Client: A lone tyrosine stands out among the many acidic and aliphatic side chains at this site. The target is a DUF2283 domain-containing protein from Oerskovia, and the binder is a nanobody.

Target sequence: MAEDRVVIKFDDEVDAAYITLQHVGEGQAVRQIVVDDGRLSGEVVLDLDRAGRLLGIELIGYRSLLEGRDA

Starting nanobody: QLQLVESGGGLVQAGGSMRLSCAASGSISNYVMGWHRQAPGKQRELVAAIGRTTPSYDDSVKGRFTISRDNTKNTVYLQMNSLKVEDTAVYYCARIDLPLPGDRYWGQGTQVTVSS

Predicted starting complex, target first:
Amino acid sequence: MAEDRVVIKFDDEVDAAYITLQHVGEGQAVRQIVVDDGRLSGEVVLDLDRAGRLLGIELIGYRSLLEGRDA
Amino acid sequence: QLQLVESGGGLVQAGGSMRLSCAASGSISNYVMGWHRQAPGKQRELVAAIGRTTPSYDDSVKGRFTISRDNTKNTVYLQMNSLKVEDTAVYYCARIDLPLPGDRYWGQGTQVTVSS
């Protein structure tokens, strides 16, 4: 089921979150696309495997990302 | 195995400045890096973190501290300005692996002492 495959985990110690879209094993995430746009109040990173499949999404500064730039 | 070594700590007068360095024995390029501190009798607290490009700061240090990284030297820095006595602590460098839950690597720390 699609909803059973999507998991979000939070690490409040470093203000980060991770959204898992597919199973991520050791060494599977080998390529990253950093979304560093001035309109974002944090950093979003797309994790990809060697085949270019999207495995997950890193949210760095996630509280700021949720509040937006005017917070 | 990754090793993180902090340096640059010491004694400084209130209002002064100090720059900490964290040298990693391996690549930091794709990792979240952070500085934490622990004062005597207190819990370790986040001071600053930096993703690949974007820093974030605890409210108590905003405008006074700047985190930066030099991936070609596998080094993270913390520039501390306008230091206060309450900034006195052992400062630790960390590498935080993602996805979560991921491994977390800590240095042994460097003492910063701010005298009035």
């Amino acid at each position: 089921m699609a909803e059973d495959r999507v998991v979000i985990k939070f690490d409040d110690e470093v203000d980060a979150a991770y959204i898992t879209l597919q199973h991520v094993g050791e060494g599977q995430a080998v390529r990253q696309i950093v979304v560093d746009d001035g309109r974002l109040s944090g950093e979003v990173v797309l994790d990809l495997d060697r085949a270019g499949r999207l495995l997950g999404i890193e949210l760095i500064g996630y509280r700021s990302l949720l509040e937006g730039r005017d917070a | 195995q990754l090793q993180l070594v902090e340096s640059g700590g010491g004694l400084v007068q209130a209002g002064g400045s100090m720059r900490l360095s964290c040298a990693a024995s391996g690549s930091i390029s794709n990792y979240v890096m952070g500085w934490h501190r622990q004062a005597p009798g207190k819990q370790r607290e986040l001071v600053a973190a930096i993703g690949r490009t974007t820093p974030s700061y605890d409210d108590s240090v905003k405008g006074r501290f700047t985190i930066s990284r030099d991936n070609t030297k596998n080094t993270v820095y913390l520039q501390m300005n306008s230091l206060k006595v309450e900034d006195t602590a052992v400062y630790y460098c960390a590498r935080i692996d993602l996805p979560l839950p991921g491994d977390r690597y800590w240095g042994q720390g460097t003492q910063v002492t701010v005298s009035s």

Consultant: That is the target's Y18, which sits on a strand. Numbering runs sequentially along each chain, so nanobody positions follow no antibody scheme. Every structure and change in binding we discuss is a computed prediction, not an experimental observation.

Client: The first mutant combines T54G in the nanobody's CDR2 loop with L98Y and R104A in CDR3. How does it fare?

Consultant: It is a poorer predicted binder than the start, which remains the current lead. Neither has a reliably placed complex, so contacts cannot explain the difference, and no single swap can be blamed.

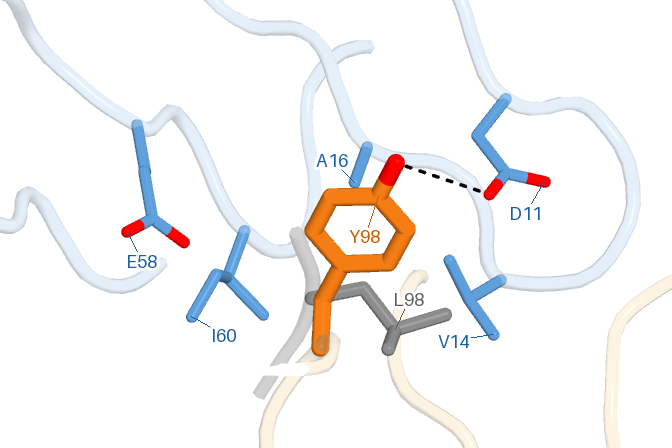
L98Y is shown with the old binder laid onto the new pose, the old side chain in gray, the new one in orange, and target residues D11, V14, A16, E58 and I60 in blue. These views use one predicted model apiece and draw its polar contacts as dashes; the text follows the consensus of the predictions, so the two can differ.

Client: What about P99A, in CDR3?

Consultant: Predicted binding is far stronger, and this mutant becomes the current lead. The nanobody now takes up a well-defined position, with its A99 resting against the target's Y18. Proline restricts the backbone and lacks an amide hydrogen, so replacing it may let CDR3 adopt a shape that fits the target.

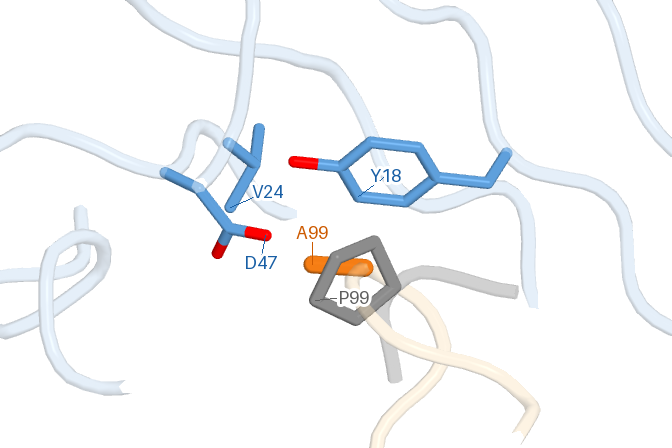
P99A is shown with target residues Y18, V24 and D47.

Client: And L100R, next along the loop?

Consultant: That swap is predicted to be harmless but brings no gain, so leucine stays. The binder's L100 lies against the target's V24 and E26, while arginine keeps only E26 and forms no salt bridge with it. The binder's R52 also loses contact with the target's V45. Placing a positive charge near an acid does not guarantee a useful pairing.

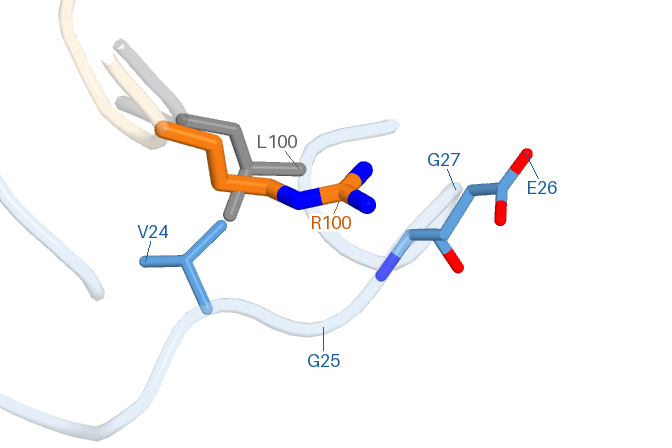
L100R appears beside target residues V24, G25, E26 and G27.

Client: How does L100V compare?

Consultant: Predicted binding is about the same as for the current lead, which is kept. The shorter valine loses the target's V24 and only grazes G25 and E26, while the binder's framework residue L46 gains contact with the target's E13. Position 100 seems fairly indifferent to its side chain.

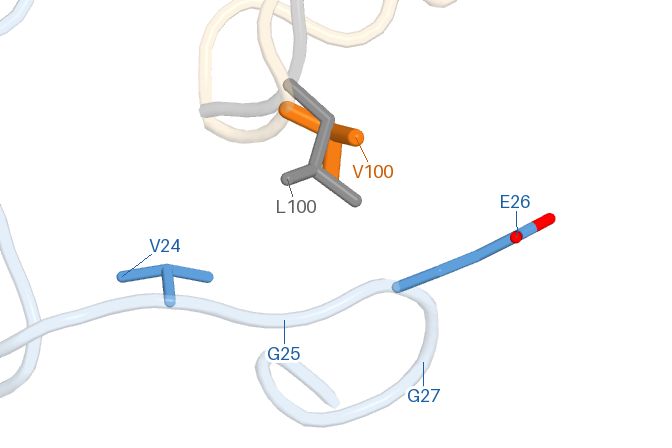
L100V is drawn with the target loop from V24 to G27.

Client: Back at position 99, what does A99I do?

Consultant: It is predicted to be tolerated, with no advantage over alanine. Isoleucine keeps the target's Y18 and also reaches V24 and D47. Perhaps the added nonpolar contact is offset by crowding the charged D47, but the contacts alone do not settle it.

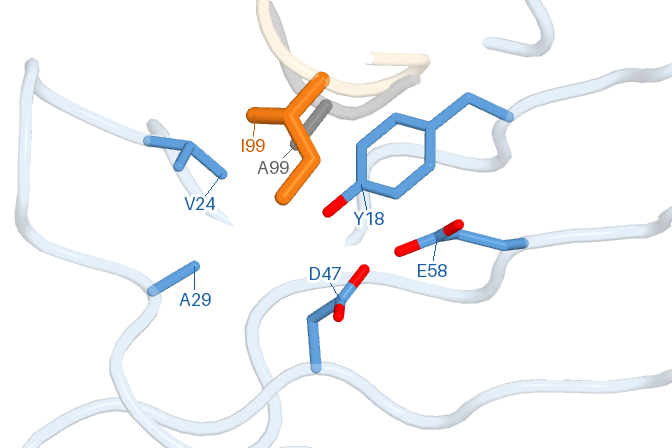
A99I is shown among target residues Y18, V24, A29, D47 and E58.

Client: And A99V?

Consultant: It is expected to leave affinity about unchanged, so A99 stays. Valine touches the target's Y18 and V24, where alanine touches only Y18. Since alanine, valine and isoleucine fare alike, the earlier gain probably owes more to losing proline than to anything special about alanine.

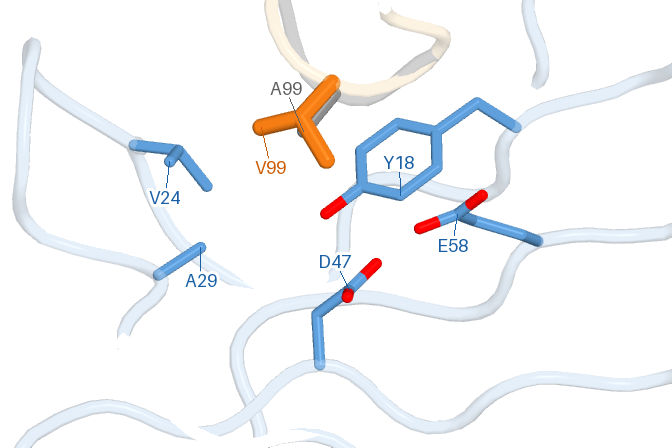
A99V is shown among target residues Y18, V24, A29, D47 and E58.

Client: CDR3 has another proline. What happens with P101G?

Consultant: This mutant is a better predicted binder and becomes the current lead. P101 has no stable contact with the target, and glycine merely brushes its K9. Elsewhere, the binder's framework residue H36 trades a hydrogen bond to the backbone of the target's E13 for one to its side chain. The binder's L46 now lies against E13 too, and bonds to it through its own backbone. Meanwhile the binder's R52 and T54 lose contact with the target's V34 and G42, respectively. A more flexible loop may let the framework settle around E13.

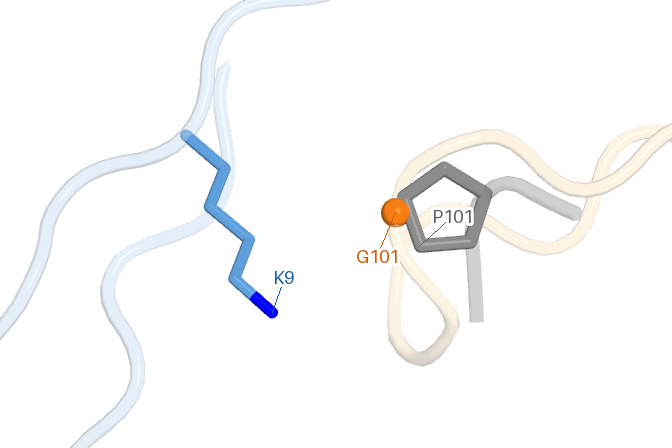
P101G is drawn with target residue K9.

Client: Suppose G51P in CDR2 comes together with A99Y and R104W in CDR3.

Consultant: The combination is predicted to be very damaging, and it is dropped. In the current lead, G51 skims the target's E43 and I60, A99 meets Y18, and R104 forms salt bridges with D11 and E13. The mutant has no dependable binding position at all. Proline could distort CDR2, tyrosine could crowd the interface, and tryptophan cannot replace arginine's charge, but their effects cannot be separated here.

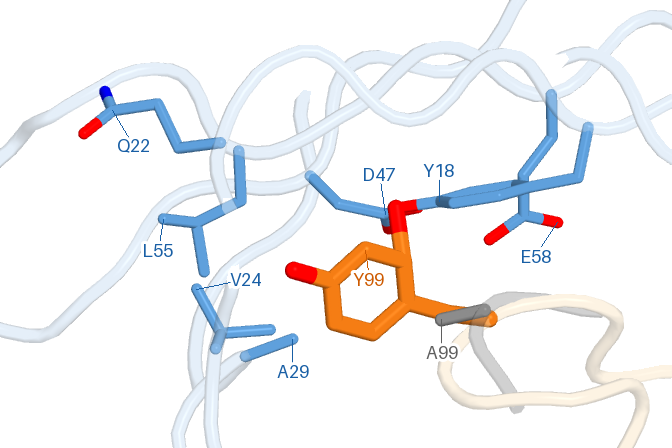
A99Y is shown with nearby target residues including Y18, V24, D47 and E58.

Client: What does S56K do in CDR2?

Consultant: It is expected to enhance affinity, and it joins P99A and P101G in the current lead. Serine hardly reaches the target's V14, whereas lysine lies along V14 and D15 and donates a hydrogen bond to the backbone of E13. A long hydrocarbon stem with a positive tip plausibly suits a valine flanked by acids. The gain comes even though the binder's L100 loses contact with the target's V24.

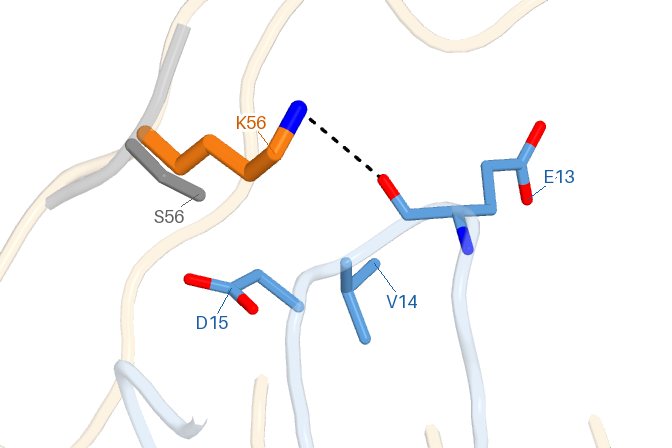
S56K appears with target residues E13, V14 and D15.

Client: What about A99Y on its own?

Consultant: Predicted binding is weaker, so alanine is retained. Tyrosine keeps the contact with the target's Y18 and adds V24 and A29, so touching more residues is no assurance of improvement. Given that valine and isoleucine are accommodated, the aromatic ring may simply be too large to sit comfortably.

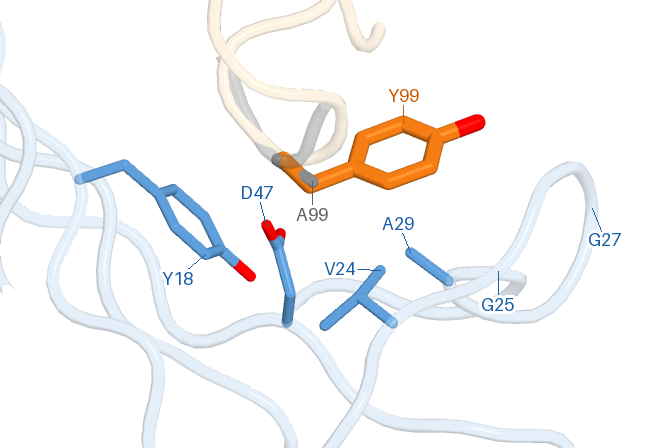
A99Y is drawn with target residues Y18, V24, G25, G27, A29 and D47.

Client: How do I96Q, L98K and G102A behave together in CDR3?

Consultant: They make a far poorer predicted binder, and none is kept. In the current lead, L98 nestles against the target's A16, Y18, E58 and I60, while I96 lightly touches D11 and V14, and G102 grazes D11. After the swaps, the complex can no longer be placed with confidence. Putting a charge into leucine's largely nonpolar seat is a reasonable suspect, though the other two swaps may contribute.

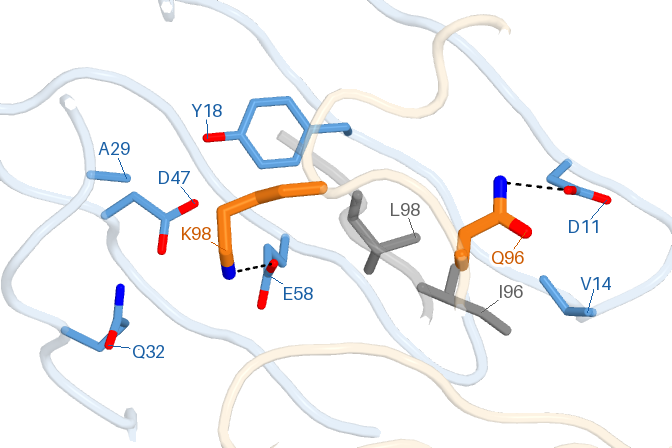
L98K and I96Q are shown with target residues including D11, V14, Y18 and E58.

Client: And T54N, in CDR2?

Consultant: This one is predicted to be neutral, leaving the current lead as it is. Threonine and asparagine both rest against the target's E43 and hydrogen-bond to it through backbone and side chain. One small polar residue apparently stands in for the other.

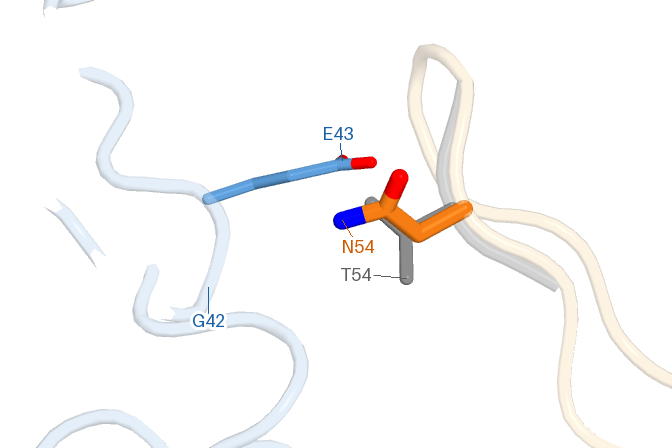
T54N appears beside target residues G42 and E43.

Client: What does G51A do in the same loop?

Consultant: It is predicted to be harmful, so glycine stays. G51 just skims the target's E43 and I60, and alanine presses against I60. But the binder's T54 no longer rests against E43, and its K56 loses the hydrogen bond to the backbone of the target's E13. The added methyl group probably nudges the loop out of place.

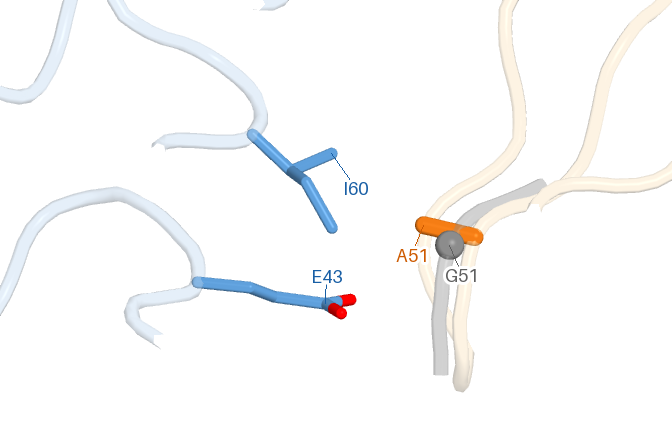
G51A is shown with target residues E43 and I60.

Client: What about T53K and T54R in CDR2, with D103K in CDR3?

Consultant: Together they are predicted to be advantageous, and all three enter the current lead. Both threonines hydrogen-bond to the target's E43 through backbone and side chain, and K53 and R54 keep the backbone bonds while giving up the others. R54 also lies across the target's G42, E43 and G61, and hydrogen-bonds to S64 and the backbone of S41.

In CDR3, D103 has no lasting target contact, whereas K103 forms a salt bridge with the target's E26, which also gains a hydrogen bond from the binder's Y105. Extra positive charge likely suits this acidic surface, but the credit belongs to the set.

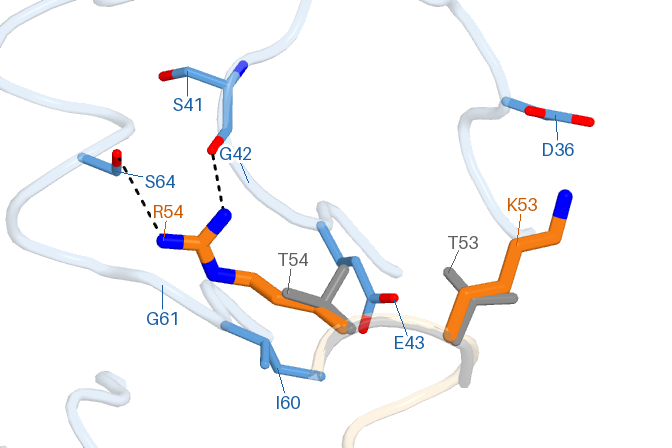
T54R and T53K are drawn with target residues including S41, G42, E43, G61 and S64.

Client: From there, what does R54G do?

Consultant: It is expected to reduce affinity, so arginine is kept. Glycine retains only a faint touch on the target's E43, losing arginine's hydrogen bonds and broad contact. The binder's K56 also loses its bond to the target's E13 backbone. New contacts from the binder's R52 to V34 and K53 to E43 apparently fail to compensate. This suggests R54 contributes, though comparing it with glycine does not show how much it adds over threonine.

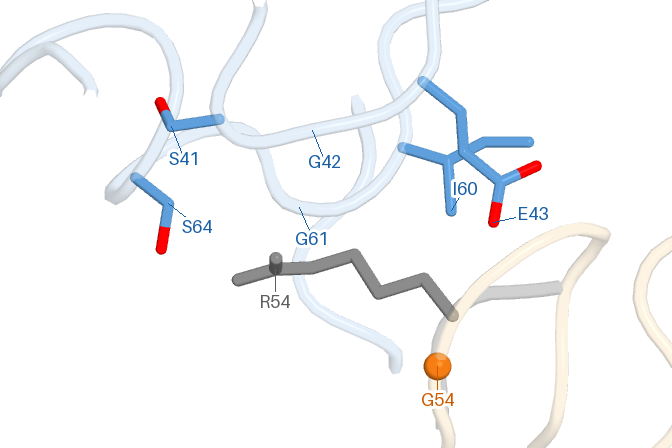
R54G is shown with target residues S41, G42, E43, I60, G61 and S64.

Client: And K103H?

Consultant: Predicted binding is essentially unchanged, and the current lead keeps lysine. Histidine loses the salt bridge to the target's E26 and makes no steady contact in its place, so that bridge looks dispensable. If position 103 helps in the triple swap, it may be through removing aspartate's negative charge.

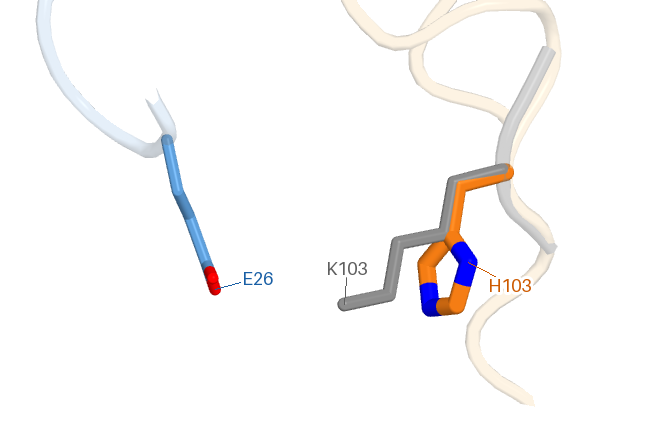
K103H appears with target residue E26.

Client: Which design comes out best overall?

Consultant: The one carrying T53K, T54R, S56K, P99A, P101G and D103K. It is a far better predicted binder than the start, with a confidently modelled interface.

Final nanobody: QLQLVESGGGLVQAGGSMRLSCAASGSISNYVMGWHRQAPGKQRELVAAIGRKRPKYDDSVKGRFTISRDNTKNTVYLQMNSLKVEDTAVYYCARIDLALGGKRYWGQGTQVTVSS

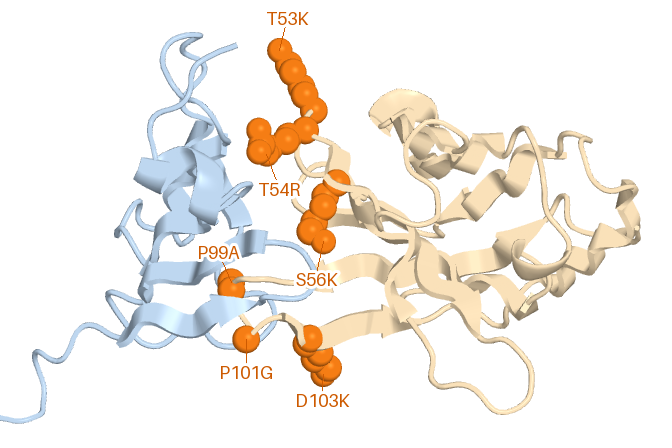
The whole final complex is shown with the target in pale blue, the binder in pale orange, and side chains that differ from the start as orange spheres.

Client: So what does this target want from a binder?

Consultant: The predictions favor a nonpolar center surrounded by positive and hydrogen-bonding groups. At the center, the binder's L98 meets the target's A16, E58 and I60, and its V32 also covers I60. Binder position 99 wants a small or medium aliphatic side chain against the target's Y18.

Around that, the binder's R104 pairs with the target's D11 and E13, and its R52 with E58, although neither these arginines nor L98 is examined by a single swap. The backbone of binder residues 52 to 54 hydrogen-bonds to the target's E43. Arginine serves well at binder position 54 and lysine at 56, while framework residues H36 and L46 engage the target's E13. Glycine is favored at binder positions 51 and 101, and positions 100 and 103 are more forgiving.

The predictions argue against proline at 99 or 101, tyrosine at 99, even a methyl group at 51, and stripping the side chain from 54. Replacing L98 or R104 also looks risky, though that caution rests only on combined swaps.